A helical minibinder against a lysozyme from Pseudomonadota

Target sequence: MADFPWDQVVKDLSVFEGRFSYMYLDTVGCVTVGVGKMLPDAAAARKLPFVDRVTGSAATADDIANDFASVKKQTAGLLASKYKPFTKIDLPDTEIDKLLLAEAEDFDGQVRRNFSGYDDYPVDARRVILDMAFNLGMGGLLKFKKFKAAAEAHDWATAAAECKRGGIQQSRNDWAKNLLLEVAQAG

Starting binder sequence: VTKAEIEARYAAAKEVSRQLIEANKETFARLYAENGGRLPPKFQIKELLEANRVVQDLFEQLEAMQ

Predicted complex (target, then binder):
Amino acid sequence: MADFPWDQVVKDLSVFEGRFSYMYLDTVGCVTVGVGKMLPDAAAARKLPFVDRVTGSAATADDIANDFASVKKQTAGLLASKYKPFTKIDLPDTEIDKLLLAEAEDFDGQVRRNFSGYDDYPVDARRVILDMAFNLGMGGLLKFKKFKAAAEAHDWATAAAECKRGGIQQSRNDWAKNLLLEVAQAG
Amino acid sequence: VTKAEIEARYAAAKEVSRQLIEANKETFARLYAENGGRLPPKFQIKELLEANRVVQDLFEQLEAMQ
Repeated sequence: MADFPWDQVVKDLSVFEGRFSYMYLDTVGCVTVGVGKMLPDAAAARKLPFVDRVTGSAATADDIANDFASVKKQTAGLLASKYKPFTKIDLPDTEIDKLLLAEAEDFDGQVRRNFSGYDDYPVDARRVILDMAFNLGMGGLLKFKKFKAAAEAHDWATAAAECKRGGIQQSRNDWAKNLLLEVAQAG
Repeated sequence: VTKAEIEARYAAAKEVSRQLIEANKETFARLYAENGGRLPPKFQIKELLEANRVVQDLFEQLEAMQ
């Protein structure tokens, strides 16, 4: 019984979603950190173990509040990289990984409750389904009714034909389709 | 075009983005709550995405003039 490749899932999600150690604004002007984790207020940010970018020392509550406020007052609509100069503290990679893993595990549980026989699916099929759940939310994933039926029937060729998401990079859609085609060919 | 003209366009573009965000603020709050603190790409407003693209373009133009 092989362990599920959580390290690969974390890596893939970081690449596809973007990964930033500093606070930035998302498209609607909410303060965000790591892999798309929105921070509704400075109190939420203070729960995270930020470190000073220069010294590596633990950031104080004032350091966190100052970066949150500095970013919050900026205009939305910029690439996330444009917010780095307004910040002095970073969330360490290990802490970003912890948050992302916890979130991915929560989606894995939600997928398990909604996809019949999920624990018997090939590992690479589960990787694709988990990426879709994380990206779309469970509500969005469950609208892919033909995809879900194909997965539950272990029809991975049909699943590959039915997994295309609107509004994402073609490379992410190609990755998902090709991985499911590889699963189909192996079986 | 002058730097002052680009600054004026940038200010106008920021205001368009701000107004769109404010007009949809409750909808975004609900979507974040329903999606674990994320705003899935399919729920983003086309007009806001375009306004933000204009903001980014003008920001880069001003950045290049420094």

The site on this lysozyme includes a stretch from Asp26 to Met38, a loop from Thr75 to Leu79 with Lys82 just beyond it, and a region around Glu103 and Phe134. The binder has 66 residues and presents two helices joined by a loop. All structures and outcomes here come from prediction, and none has been measured in an experiment.

At the start, binder Ile21, Phe28, Tyr32 and Leu39 gather around target Val28, and Tyr32 hydrogen-bonds to target Asp26. Arg38 in the binder's loop pairs with target Glu103, while the second helix runs past target Thr27, Leu78, Leu79 and Lys82. Every change is made in the binder, and each design is compared with the working design, the best found up to that point.

The first design changes Pro41 to Asn, Ile45 to Leu and Val54 to Glu, and the predicted effect is positive. Proline only grazes target Asn135 and Gly167, whereas asparagine makes a backbone hydrogen bond with Asn135. Binder Gly36 also gains a backbone bond to target Lys37. Positions 45 and 54 have no lasting contact, so the loop is a plausible source of the gain, though this is not isolated. This becomes the working design.

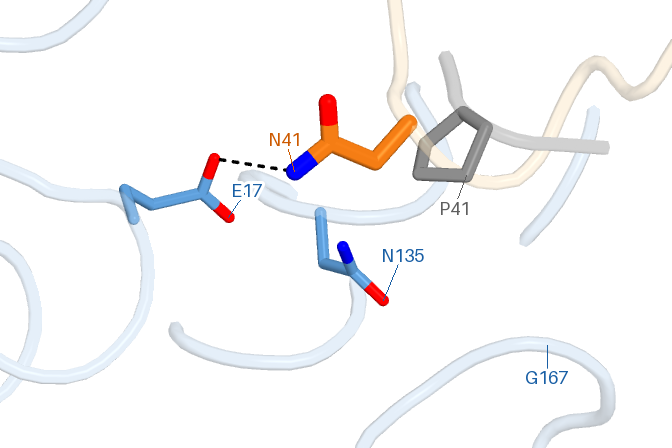
Pro41 to Asn near target Glu17, Asn135 and Gly167, with the old side chain gray, the new one orange and target residues blue. Dashes in these pictures mark polar contacts in a single prediction; a bond that most other predictions lack is treated as absent in the text.

With Tyr32 to Arg and Glu60 to Tyr, computed binding goes down sharply, and no reliable placement is found for the binder. Tyr32 had bonded to target Asp26 while lying against Val28, Cys30 and Met38; Glu60 was marginal. Arginine can pair with aspartate but probably replaces the ring poorly among nonpolar neighbors. Both changes are dropped.

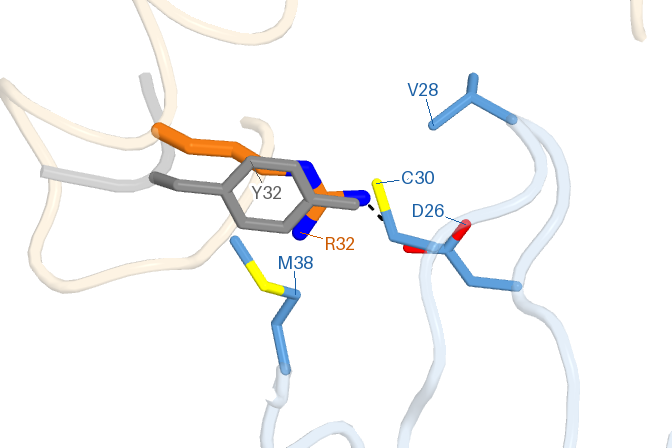
Tyr32 to Arg beside target Asp26, Val28, Cys30 and Met38.

Changing Leu39 to Val and Leu48 to Met is computed to be highly unfavorable. The shorter valine no longer reaches target Val28, and methionine merely brushes Thr27. The binder's loop also loses backbone bonds to target Lys37, Met38 and Asn135, suggesting that leucine helps seat it. The working design stays.

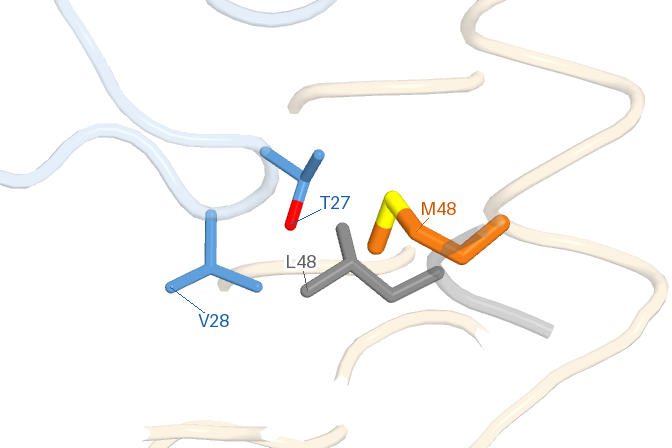
Leu48 to Met near target Thr27 and Val28.

Tyr10 to Phe together with Gln44 to Pro is predicted to improve binding. Either ring at position 10 only skims target Thr75, and position 44 stays off the target. Binder Leu39 gains contact with target Asp26 and Thr27, and binder Phe43 with Thr27, although the loop's backbone bonds to target Lys37 and Asn135 disappear. Proline near the start of the second helix may adjust the local shape. Both changes are kept.

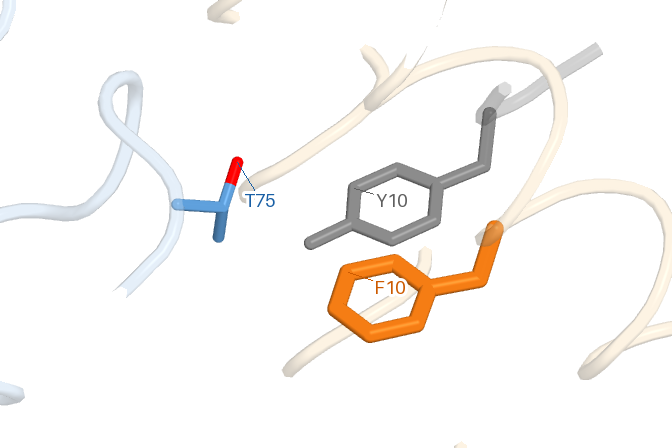
Tyr10 to Phe near target Thr75.

Lys42 to Ser with Asn52 to Leu is predicted to be very harmful. Serine gives up contact with target Gly166 for a hydrogen bond to the backbone of Leu136. Leucine fits against target Thr27, Ala76 and Gly77 but cannot make asparagine's hydrogen bond to the Thr27 backbone. Covering that polar group without satisfying it is a likely cost. Neither change is retained.

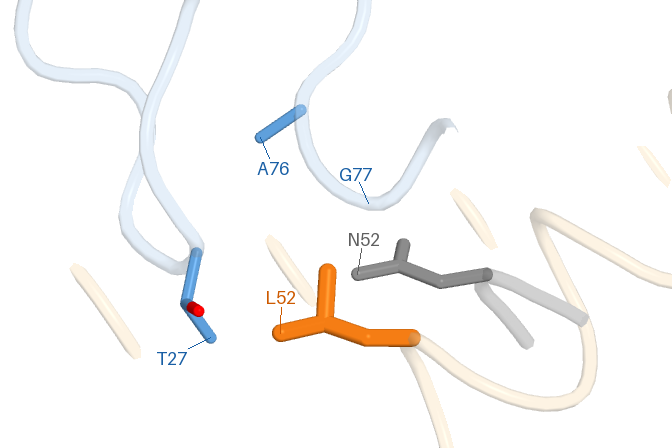
Asn52 to Leu among target Thr27, Ala76 and Gly77.

For Phe28 to Arg, Glu34 to Lys and Arg38 to Tyr, the predicted effect is negative. Tyrosine spreads over target Val35 to Lys37, Glu103 and Phe134, but loses the salt bridge to Glu103 and the bond to the Val35 backbone. Position 34 remains out of contact. Arg28 still meets target Val28, putting a charge beside a nonpolar side chain. Either altered contact could contribute, and the design is set aside.

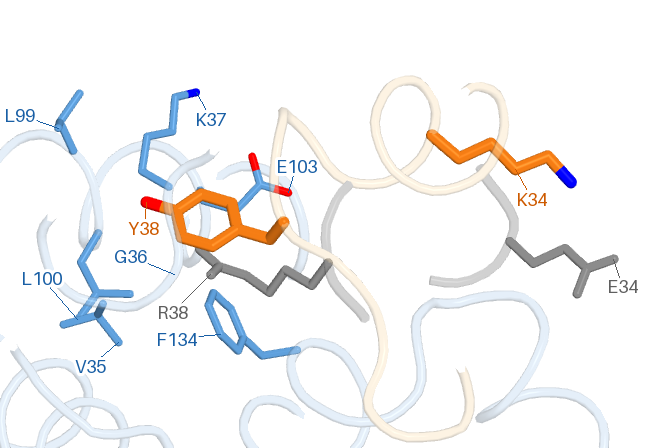
Arg38 to Tyr and Glu34 to Lys, with target Val35, Gly36, Lys37, Glu103 and Phe134.

The combination of Phe10 to His, Phe28 to Leu and Glu34 to Tyr is predicted to impair binding severely, leaving the binder's position uncertain. Of the replaced residues, only Phe28 had a firm contact, with target Val28. Losing its ring is one possible cause, but there is no dependable complex to inspect. The changes are discarded.

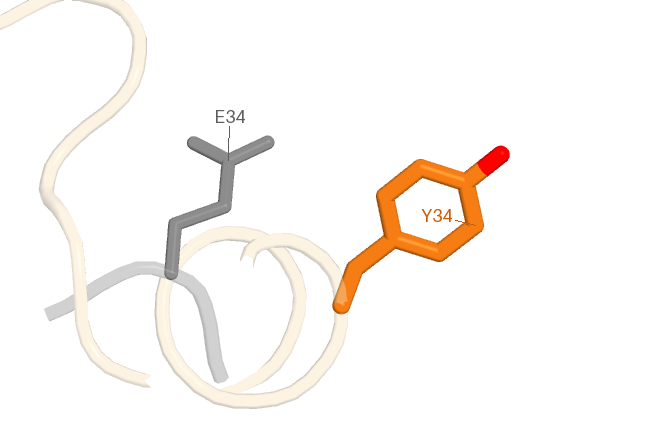
Glu34 to Tyr, overlaid on the earlier design's pose, with no target residue near enough to draw.

Lys3 to Arg and Thr27 to Ile, both in the binder's first helix, are predicted to be harmless, with no clear benefit. Neither position engages the target before or after, consistent with that result. The working design is unchanged.

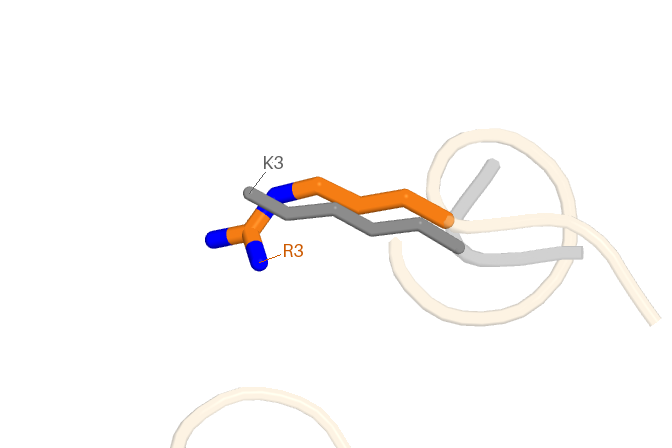
Lys3 to Arg, with no target residue close enough to show.

When Ile21 goes to Val, Asn52 to Gln and Phe59 to Tyr, computed binding falls steeply. Valine still touches target Val28, glutamine still bonds to the Thr27 backbone, and tyrosine still lies against Leu78 and Lys82. Binder Leu39 loses contact with target Thr27, but the contacts hardly explain so large a drop. Side-chain length at 21 or 52 may matter. None of the changes is kept.

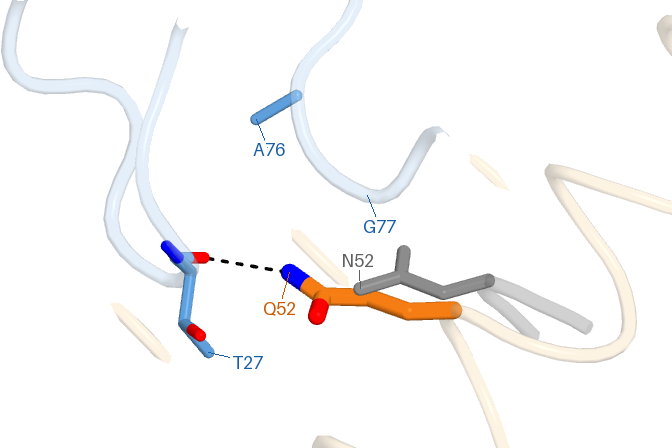
Asn52 to Gln beside target Thr27, Ala76 and Gly77.

Phe28 to Ile, Arg38 to Phe and Gln56 to Lys are together computed to be strongly unfavorable. Isoleucine keeps contact with target Val28. Phenylalanine stays near target Gly36, Glu103 and Phe134 but offers no polar group, and lysine loses glutamine's bond to the Leu79 backbone. Binder Leu39 and Phe43 also leave target Thr27. The cost may be shared among these losses, and the working design stands.

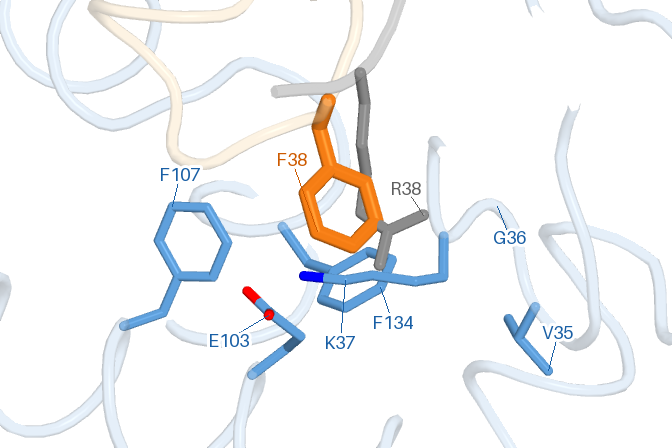
Arg38 to Phe, with target Val35, Gly36, Lys37, Glu103, Phe107 and Phe134.

With Phe28 to Ile, Tyr32 to Val and Phe43 to Gln, the predicted effect is heavily negative, and the model cannot dock the binder convincingly. All three rings had touched target Val28, so their joint removal probably dismantles much of its cover. Valine also cannot hydrogen-bond to target Asp26. This design is abandoned.

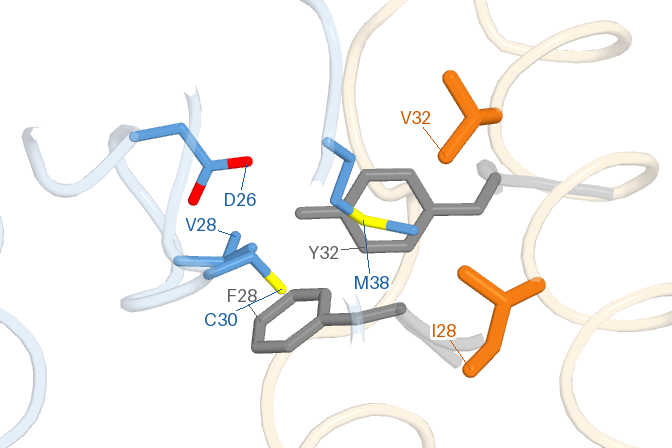
Tyr32 to Val and Phe28 to Ile around target Asp26, Val28, Cys30 and Met38.

Leu31 to Phe, Phe43 to Asp and Leu49 to Ile are predicted to be helpful. Aspartate gives up the ring's contacts with target Thr27 and Val28, showing that Phe43 is dispensable in this setting. Position 31 remains off the target, and 49 only grazes Thr27. Binder Gly36 and Asn41 recover their backbone bonds to target Lys37 and Asn135, so a better-seated loop may outweigh the lost contacts. All three changes carry forward.

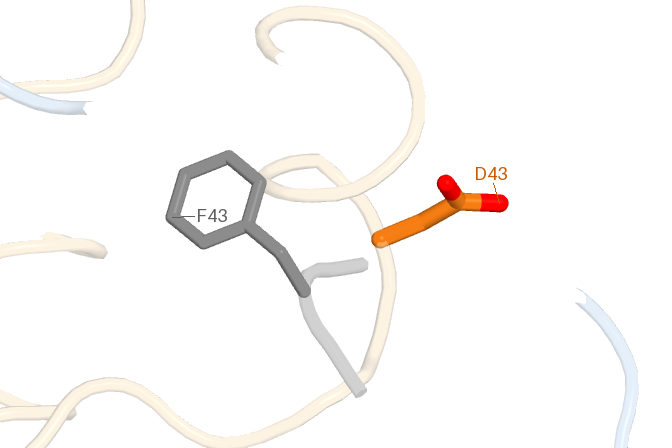
Phe43 to Asp, with the old binder overlaid on the new pose and no target residue within drawing range.

Changing Tyr32 to Pro, Leu45 to Arg and Glu60 to Leu is predicted to impair binding greatly, and no trustworthy complex emerges. Proline removes the group that bonded to target Asp26 and the ring that met Cys30 and Met38, and it may distort the helix. Leu45 had touched target Thr27, and Glu60 had barely reached Lys82, so other causes remain possible. The changes are rejected.

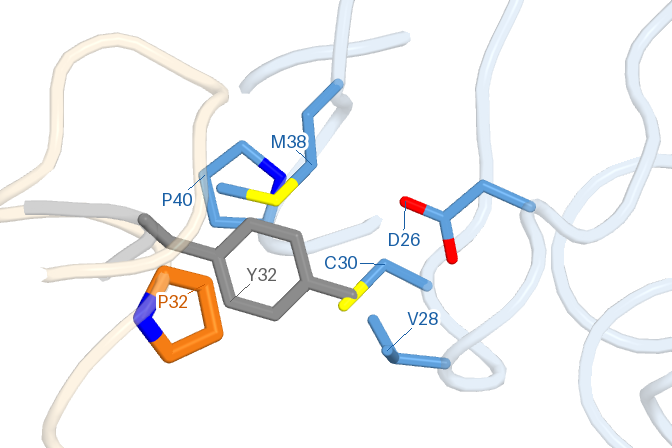
Tyr32 to Pro near target Asp26, Val28, Cys30, Met38 and Pro40.

With Lys42 to Ala and Glu47 to Pro, computed binding goes up. Lysine had only brushed target Leu136, neither new residue has a lasting contact, and binder Leu45 loses its touch on target Thr27. The contacts do not explain the gain, which may come from the binder's own shape. This becomes the working design.

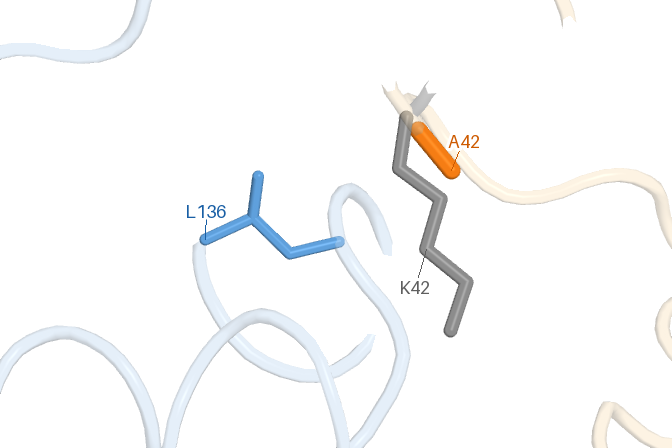
Lys42 to Ala near target Leu136.

Leu39 to Lys, Phe59 to Met and Glu63 to Gln are computed to be very unfavorable. Lysine loses leucine's close fit against target Asp26 and Val28. Methionine keeps target Leu78 but not Lys82, and neutral glutamine forfeits the salt bridge to Lys82. Weakening two separate patches at once probably accounts for the drop. These changes are not adopted.

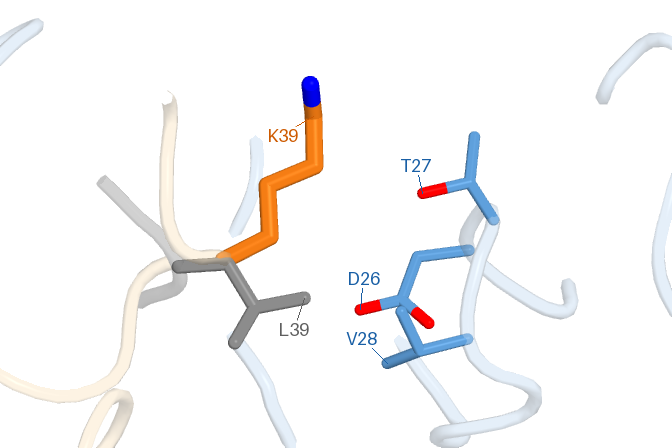
Leu39 to Lys beside target Asp26, Thr27 and Val28.

Arg38 to Tyr, Leu48 to Val and Phe59 to Tyr leave computed binding about the same. Tyr38 trades salt bridges with target Glu17 and Glu103 for broad contact with Val35 to Lys37, Glu103 and Phe134. Val48 keeps target Thr27 but loses Val28, and Tyr59 preserves the contacts with Leu78 and Lys82. Both tyrosines are tolerable here, suggesting that their earlier setbacks depended on accompanying changes or background. The working design is retained.

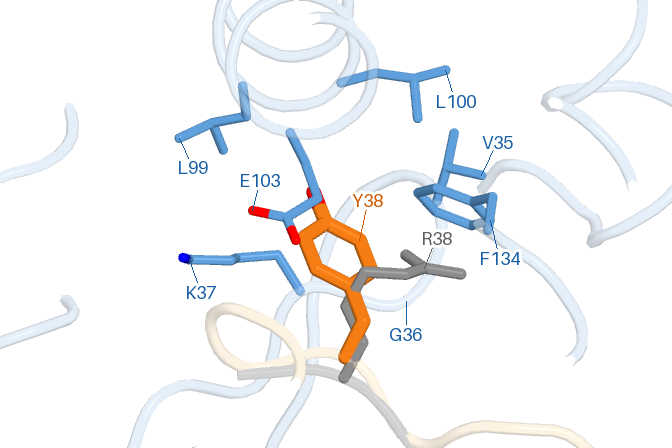
Arg38 to Tyr, with target Val35, Gly36, Lys37, Glu103 and Phe134.

The best design overall is the one completed by Lys42 to Ala and Glu47 to Pro. It also carries Phe10, Phe31, Asn41, Asp43, Pro44, Leu45, Ile49 and Glu54. Its predicted binding is far better than that of the starting design, and its interface is modelled with confidence.

Final binder sequence: VTKAEIEARFAAAKEVSRQLIEANKETFARFYAENGGRLPNADPLKPLIEANREVQDLFEQLEAMQ

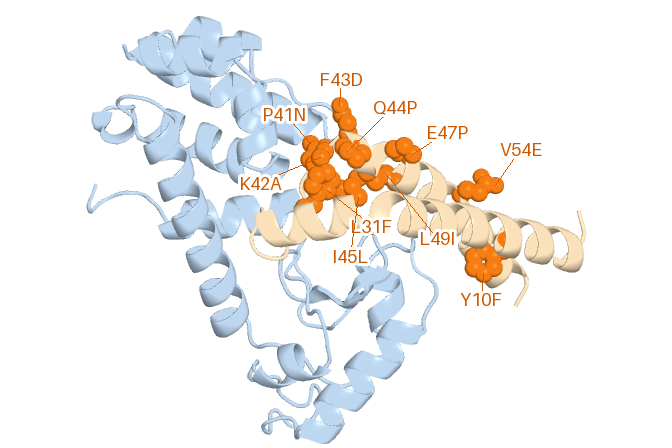
The final complex, with the target pale blue, the binder pale orange and side chains that differ from the start as orange spheres.

The predictions favor nonpolar cover for target Val28, supplied by binder Ile21, Phe28, Leu39 and Leu48, next to a Tyr32 that bonds to target Asp26 and rests against Cys30 and Met38. Along the second helix they favor the amides of binder Asn52 and Gln56 for the backbone of target Thr27 and Leu79, an aromatic ring at 59 for Leu78, and Glu63 opposite Lys82. In the binder's loop, Gly36, Gly37 and Asn41 bond through the backbone to target Lys37, Met38 and Asn135, while Arg38 meets target Glu17 and Glu103, although tyrosine can serve there.

Replacing binder Phe28, Tyr32, Leu39 or Asn52 is best avoided, since every design that does so is predicted to bind worse, though none tests such a change alone. The predicted gains come mostly with changes at binder positions 41 to 49, which suggests keeping the main anchors and refining the loop and helix start that hold them in place.